The starting design is a 94-residue helical minibinder aimed at an HTH cro/C1-type domain-containing protein from Bacteroidales.

Target sequence: MKPLGQLIKEELAAQERSVSWFARKLNIDRSNVYRLFQKNSIDTLLLARICRVLGKNFFEILSGEFDRVHNSRQ

Starting binder sequence: SPSSYFNVLGGKLTAKTLARVLRIFAEVLPPEKRPSPDYAERIAEAILEAAKKRKSPRARKRFALYVAGRVMRLFQRGASDEEIDAELRAARGQ

Predicted starting complex, target first:
Amino acid sequence: MKPLGQLIKEELAAQERSVSWFARKLNIDRSNVYRLFQKNSIDTLLLARICRVLGKNFFEILSGEFDRVHNSRQ
Amino acid sequence: SPSSYFNVLGGKLTAKTLARVLRIFAEVLPPEKRPSPDYAERIAEAILEAAKKRKSPRARKRFALYVAGRVMRLFQRGASDEEIDAELRAARGQ
């Protein structure tokens, strides 16, 4: 399973958007976007903003992972 | 067990913060499908109420964000208020 930051990086690439564009849309430095791509966990408000910018529900992806790890279906 | 993706959260998860998360996400929707501020807060309160069955603050936060993700999916699918209410009832009935 891929880290959350990697999933975001792949979606950005699939949309053919640059890191610079993404940084501008999130109002954060380009270096912080690169750090974001390395993370397994991300601040929830930031994740909501990322979902808004990319038009993709990363919370749904995380809900599936939560289900597998934390529910009785072990 | 691996850690949840939601382990790193800025500040305390309150109804206001969770409602803001839901409303920020809902901006992916056409304006007419977006929840009102009052409705988003009511959803957030219901989620946090359902999460009270978990034994620790960390477990409550994880469960709340799990339910929030499911509600966000319902928003994207254009689910009715009744469908969203059913999801919230299911979360409380755990």
């Amino acid at each position: 399973m891929k880290p959350l930051g990697q999933l975001i990086k792949e979606e950005l690439a699939a949309q053919e958007r640059s890191v610079s564009w993404f940084a501008r849309k999130l109002n954060i430095d380009r270096s912080n976007v690169y750090r974001l791509f390395q993370k397994n966990s991300i601040d929830t408000l930031l994740l909501a903003r990322i979902c808004r910018v990319l038009g993709k529900n990363f919370f749904e992806i995380l809900s599936g992972e939560f289900d597998r790890v934390h529910n009785s279906r072990q | 067990s691996p850690s949840s993706y939601f382990n790193v959260l800025g500040g305390k998860l309150t109804a206001k913060t969770l409602a803001r998360v839901l409303r920020i996400f809902a901006e992916v929707l056409p304006p007419e499908k977006r929840p009102s501020p009052d409705y988003a807060e009511r959803i957030a309160e219901a989620i946090l109420e359902a999460a009270k069955k978990r034994k620790s603050p960390r477990a409550r936060k994880r469960f709340a964000l799990y339910v929030a993700g499911r509600v966000m999916r319902l928003f994207q699918r254009g689910a009715s208020d009744e469908e969203i209410d059913a999801e919230l009832r299911a979360a409380r009935g755990q």

The binder's helix 1 lies across the target helix that carries L45, A48 and R52, and its helix 3 meets the target from N57 to D67. Its N-terminal loop reaches target M1, T44, L62 and V69. Salt bridges join binder E27 to target R52 and binder R73 to target E60.

All structures and effects on binding described here are computed predictions, and they may be mistaken. Each variant is built on and compared with the parent sequence, the best design up to that point. Changes always refer to binder positions.

## Variant 1: R20Y+R62Y

Binder R20, in helix 1, rests on target L45, while binder R62, in helix 3, rests on target F66. With tyrosine at both positions, predicted affinity is much lower. No reliable binding mode emerges. Rigid rings may fit poorly where flexible arginine chains lay, though either change could be responsible.

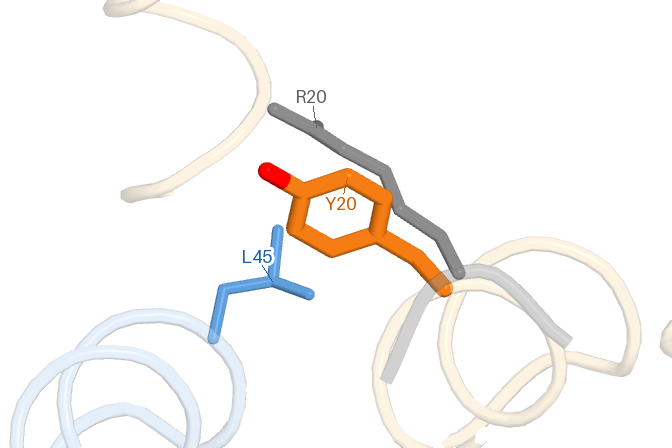
R20Y beside target L45, with the old side chain gray, the new one orange and target residues blue. The close-ups each come from a single predicted structure, whose polar contacts are dashed; the text counts only contacts that most of the models share.

## Variant 2: P2W+Y5M

In the binder's N-terminal loop, P2 touches target V69, and Y5 touches target M1, L62 and E65. The pair of changes is predicted to destabilize the complex. Both new residues keep the same partners, but binder L9 loses target T44, which suggests a disturbance farther along the loop.

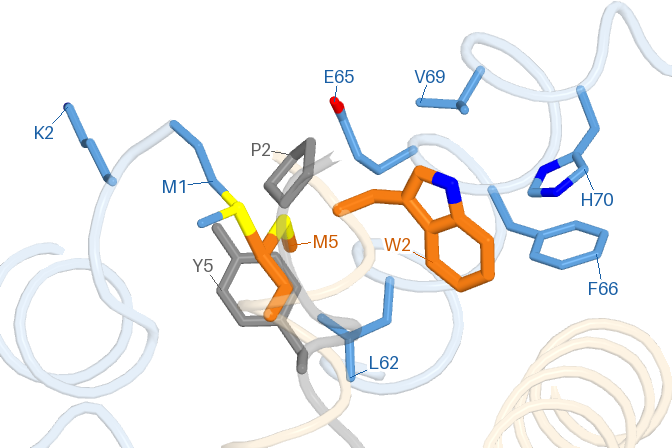
P2W and Y5M near target M1, L62, E65 and V69.

## Variant 3: F25H+F63Y

Binder F25, in helix 1, lies against target C51 and N57, whereas binder F63, in helix 3, only grazes target F66. Predicted affinity decreases sharply, and the binder's placement becomes uncertain. Both changes add polarity to a nonpolar ring, which may be costly if these side chains are buried.

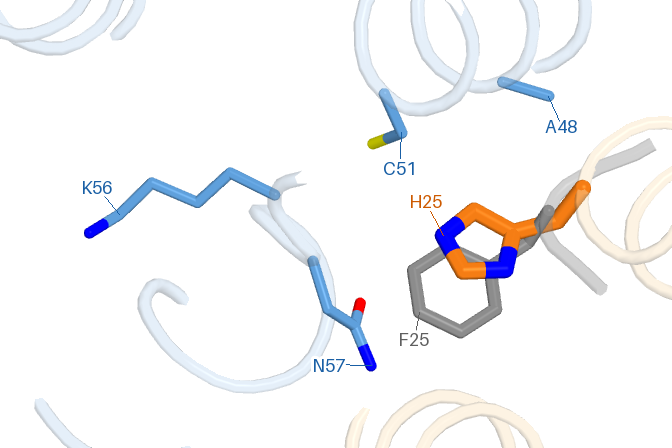
F25H near target A48, C51 and N57.

## Variant 4: R20Y+V28Y

Both changes fall in helix 1, where R20 contacts target L45 and V28 contacts target R52. This variant is expected to be a far weaker binder. With no dependable model of the complex, crowding by the rings is only a possible explanation.

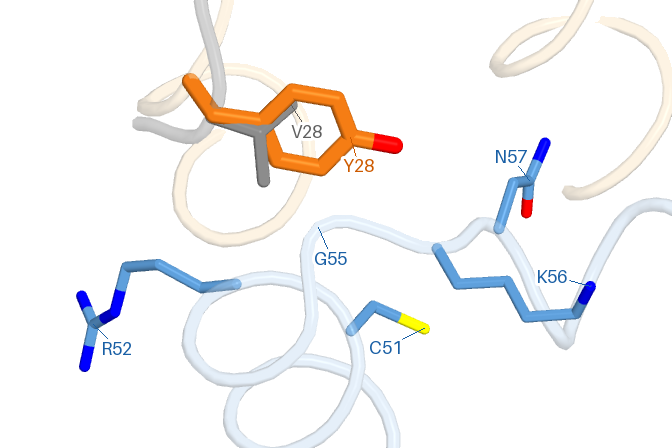
V28Y near target C51, R52 and N57.

## Variant 5: A50L

Binder A50 sits in helix 2 and has no persistent contact with the target. Predicted affinity is essentially unchanged, and leucine is not retained. It too stays clear of the target. Backbone hydrogen bonds appear from binder G10 to target I42 and T44, without evident benefit.

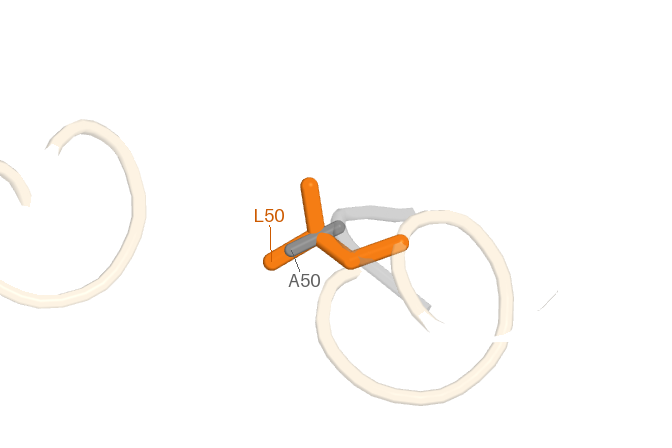
A50L, with no target residue close enough to show.

## Variant 6: P2Q+Q76R

Binder P2 contacts target V69, and Q76, in helix 3, lies against target N57 and hydrogen-bonds to it. Predicted affinity is much lower for this pair, and no credible pose is found. Arginine might be unwelcome near the positive charge of target K56, but the loop change could also contribute.

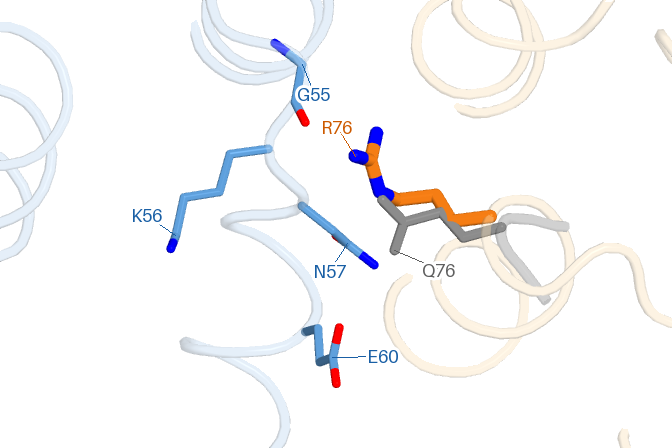
Q76R laid onto the parent's pose, near target K56, N57 and E60.

## Variant 7: L9F+F25L

Binder L9, in the loop, touches target T44, while binder F25 meets target C51 and N57. These changes are predicted to destabilize the complex greatly, leaving its arrangement unresolved. Both positions remain hydrophobic, so shape is the likelier problem: the loop gains bulk while helix 1 loses a flat ring.

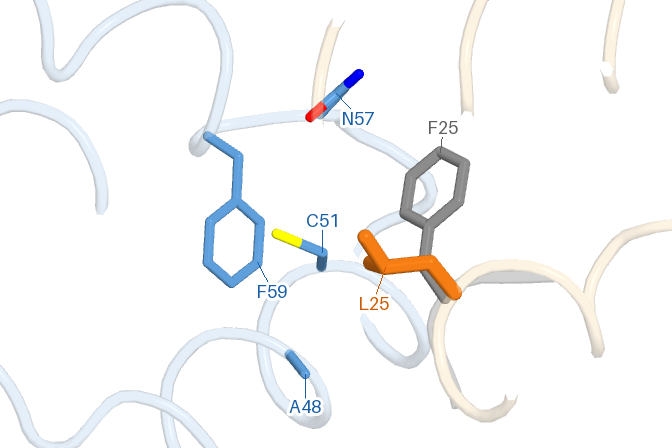
F25L near target C51, N57 and F59.

## Variant 8: R20Y+E27D

Binder R20 lies on target L45, and binder E27 forms the salt bridge with target R52. Predicted affinity decreases steeply, with no trustworthy pose. Aspartate keeps the charge but may be too short for the bridge. However, R20Y has accompanied large losses before and could explain this one.

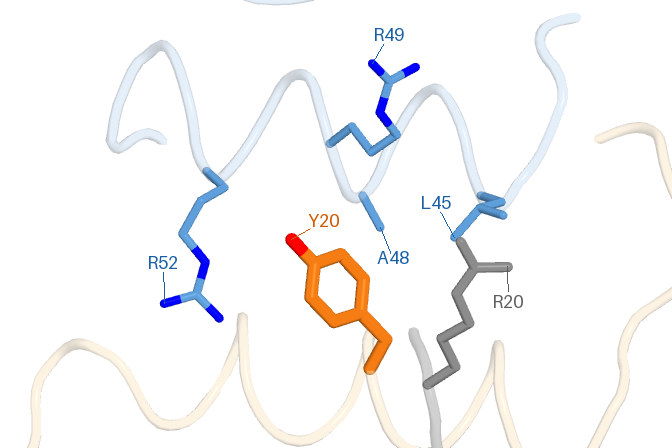
R20Y near target L45, A48, R49 and R52.

## Variant 9: E27W

Here only E27, the helix 1 partner of target R52, is replaced. The result is expected to be a much weaker binder, and its position on the target cannot be established. Tryptophan is bulky and cannot form the salt bridge, so this site probably favors a slender, acidic side chain.

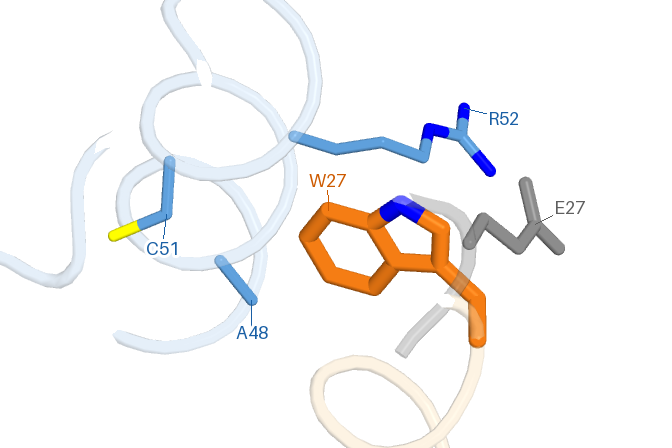
E27W near target A48, C51 and R52.

## Variant 10: F6W+F25L

Binder F6, in the loop, contacts target L62, and binder F25 contacts target C51 and N57. Predicted affinity is far lower, and the model settles on no clear complex. Tryptophan may be too large for its site, or leucine may fill the space of F25 poorly.

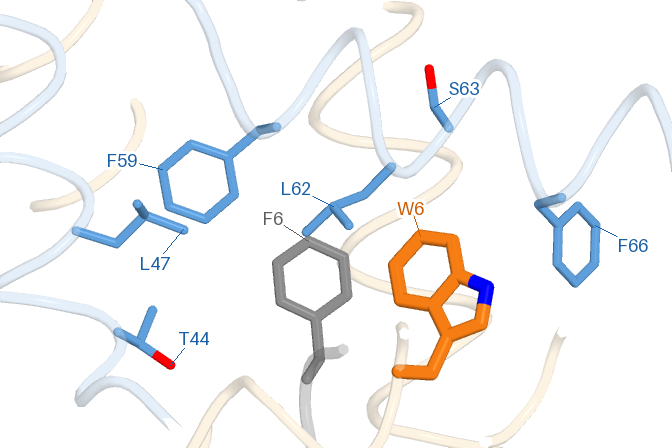
F6W near target T44, L47, F59 and L62.

## Variant 11: L9P+Q76L

Binder L9 rests on target T44, and binder Q76 hydrogen-bonds to target N57. Predicted affinity increases greatly, and this variant becomes the parent sequence.

The new residues themselves do little at the interface: P9 only brushes target D43, and L76 only brushes target N57. The loop, however, rearranges. Binder Y5 gains a backbone hydrogen bond with target I42, and binder F6 gains target T44 and L47. Contacts are lost from binder P2 to target V69, Y5 to target E65, and I24 to target R52. Proline restricts the backbone and may favor the new loop shape, although its effect cannot be separated from that of Q76L.

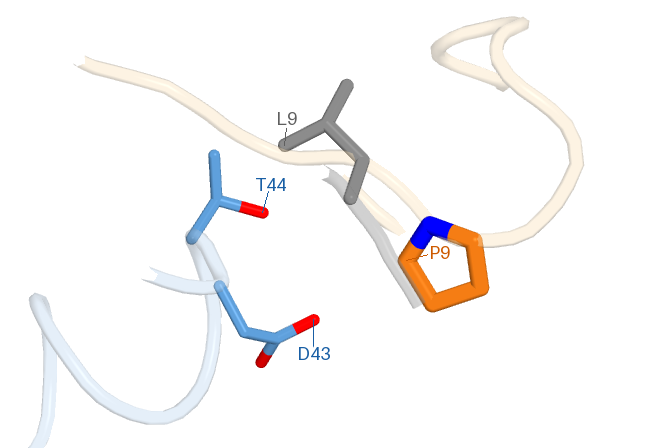
L9P beside target D43 and T44.

## Variant 12: Y66F+R73I

In helix 3, binder Y66 lies against target S63, and R73 forms the salt bridge with target E60. Removing the hydroxyl and the charge is predicted to destabilize the complex severely. No convincing pose remains. Loss of the salt bridge is a plausible cause, but neither change is tested alone.

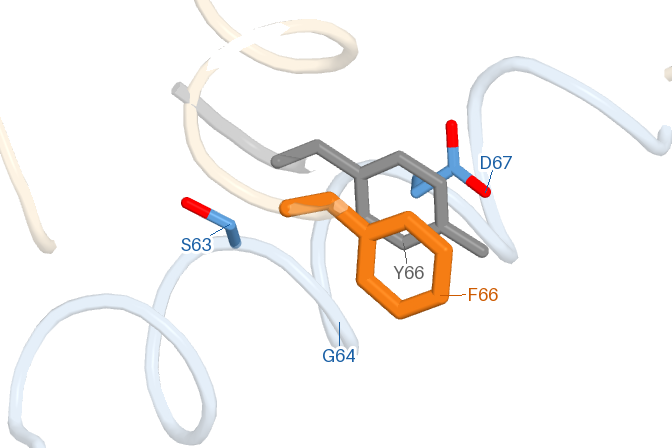
Y66F near target S63, G64 and D67.

## Variant 13: Y5M+V21S

Binder Y5 now contacts target L4 and L62 and bonds through its backbone to target I42. Binder V21, in helix 1, sits against target T44, L45 and F59. Predicted affinity is much lower.

The binder shifts, M5 has no lasting contact, and S21 only skims target T44, L45 and A48. Binder F6 loses target L47 and F59, and binder N7 loses its backbone bond to target I42. A small, polar serine probably suits this hydrophobic patch poorly, though Y5M may share the blame.

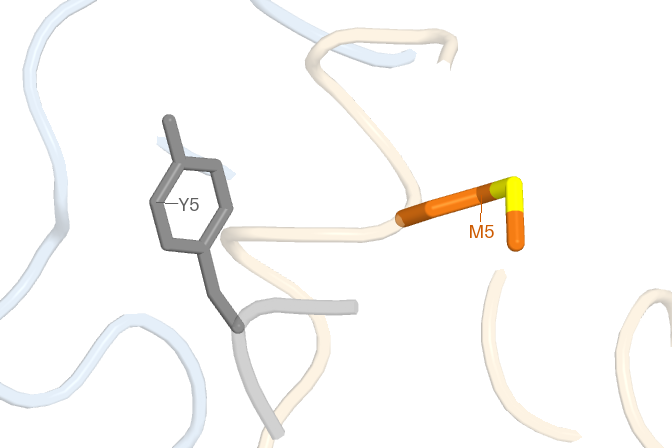
Y5M, with the old binder laid onto the new pose and no target residue close enough to show.

## Variant 14: Y5F+R20M

Binder Y5 touches target L4 and L62, and binder R20 touches target L45. This variant is expected to be a weaker binder. F5 keeps its contacts and backbone bond and adds target M1 and N40, while M20 still meets target L45. The contacts do not explain the loss, though the missing hydroxyl or positive charge may matter.

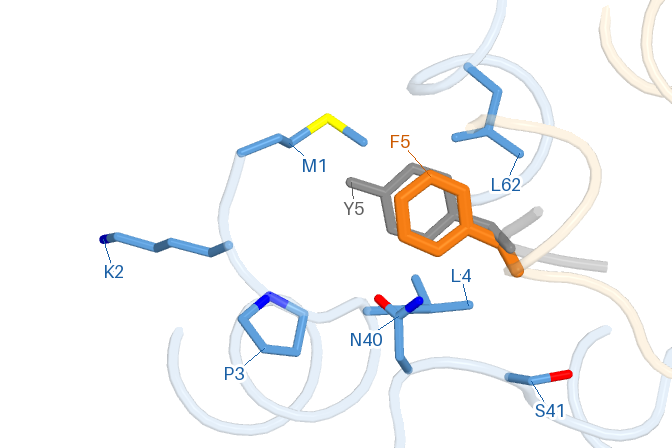
Y5F near target M1, L4, N40 and L62.

## Variant 15: V21M

Binder V21 occupies the patch formed by target T44, L45 and F59. With methionine, predicted affinity is higher, and the change is carried forward.

M21 keeps those partners and also reaches target A48. A longer, flexible, nonpolar side chain probably fills the space better, consistent with the loss in the serine-containing variant. In the loop, binder P2 gains target M1 and I61, while binder Y5 trades target L62 for target L7.

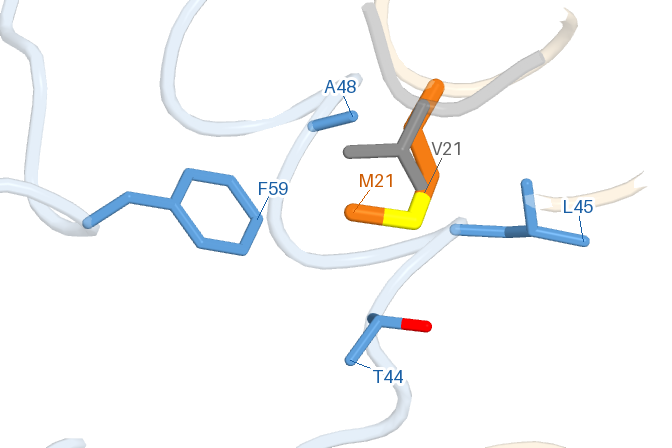
V21M among target T44, L45, A48 and F59.

## Variant 16: F6Y+V8G

Binder F6 nestles among target L47, F59 and L62, while binder V8 lightly touches target T44. Predicted affinity decreases markedly.

Y6 leaves the hydrophobic site and only grazes target S41 and I42, and G8 has a faint contact with target D43. Binder P2 and Y5 lose their recent gains, although Y5 recovers target L62 and binder Y66 gains target D67. The hydroxyl may be hard to bury, and glycine may loosen the loop.

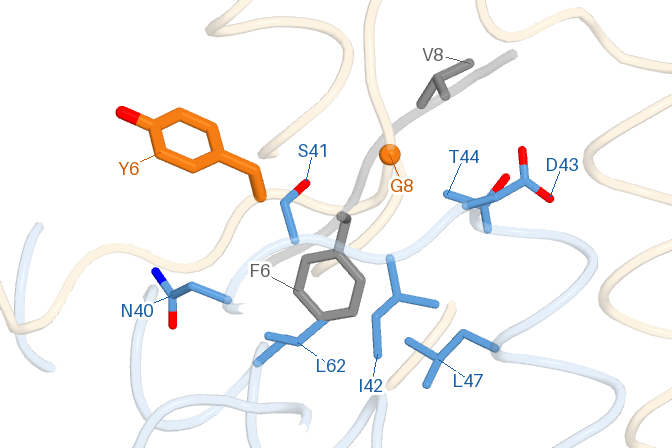
F6Y and V8G near target S41, I42, D43, L47 and L62.

## Variant 17: N7L+A68F

Binder N7 makes backbone hydrogen bonds with target I42 and T44, whereas A68, in helix 3, has no regular contact. Together the changes are predicted to stabilize the complex, and both are kept.

Binder L7 preserves the backbone bonds and adds side-chain packing against target S41 and I42. Binder F68 reaches target F59, as do binder F25 and L65. Contacts are lost from binder M72 to target F59, V28 to target R52, and R62 to target F66. Added hydrophobic burial at either changed site could account for the gain.

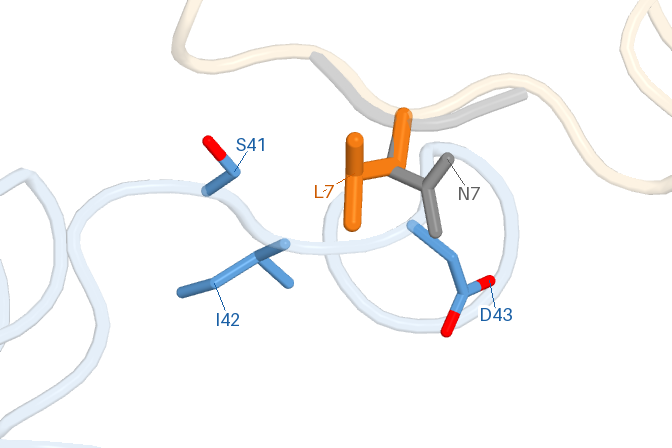
N7L beside target S41, I42 and D43.

## What this target wants from a binder

The best design carries N7L+L9P+V21M+A68F+Q76L. Its predicted affinity is much higher than that of the starting design, and its interface is modelled with confidence.

Final binder sequence: SPSSYFLVPGGKLTAKTLARMLRIFAEVLPPEKRPSPDYAERIAEAILEAAKKRKSPRARKRFALYVFGRVMRLFLRGASDEEIDAELRAARGQ

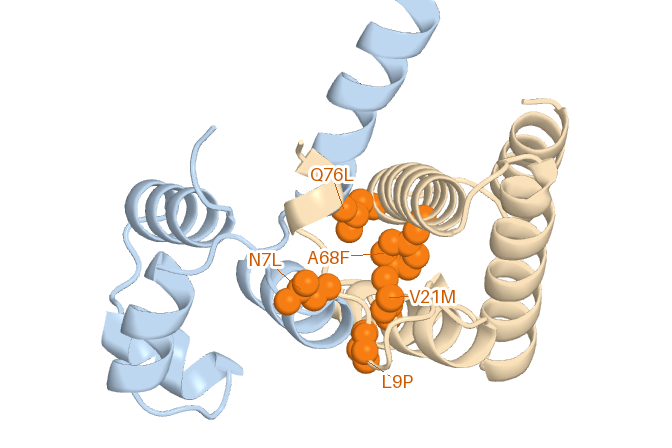
The final complex, with the target pale blue, the binder pale orange and side chains that differ from the start as orange spheres.

The predictions favor an N-terminal loop that pairs its backbone with target I42 and T44 through binder positions 5 and 7. In that loop, Y5 lies against the target's N-terminus and hydrogen-bonds to the backbone of target K2, while F6 sits among target L47, F59 and L62. Leucine at 7 and proline at 9 suit this arrangement, though each arrived with another change.

They also favor nonpolar packing around target F59, supplied by binder M21, F25, L65 and F68, with methionine at 21 the only gain traced to a single change. The flanking salt bridges, binder E27 to target R52 and binder R73 to target E60, appear worth preserving.

Tryptophan at binder position 27 is clearly disfavored. On the weaker evidence of paired changes, the predictions also argue against tyrosine at 20, serine at 21, replacing the rings at 5 or 25, enlarging F6, and removing the charge at 73.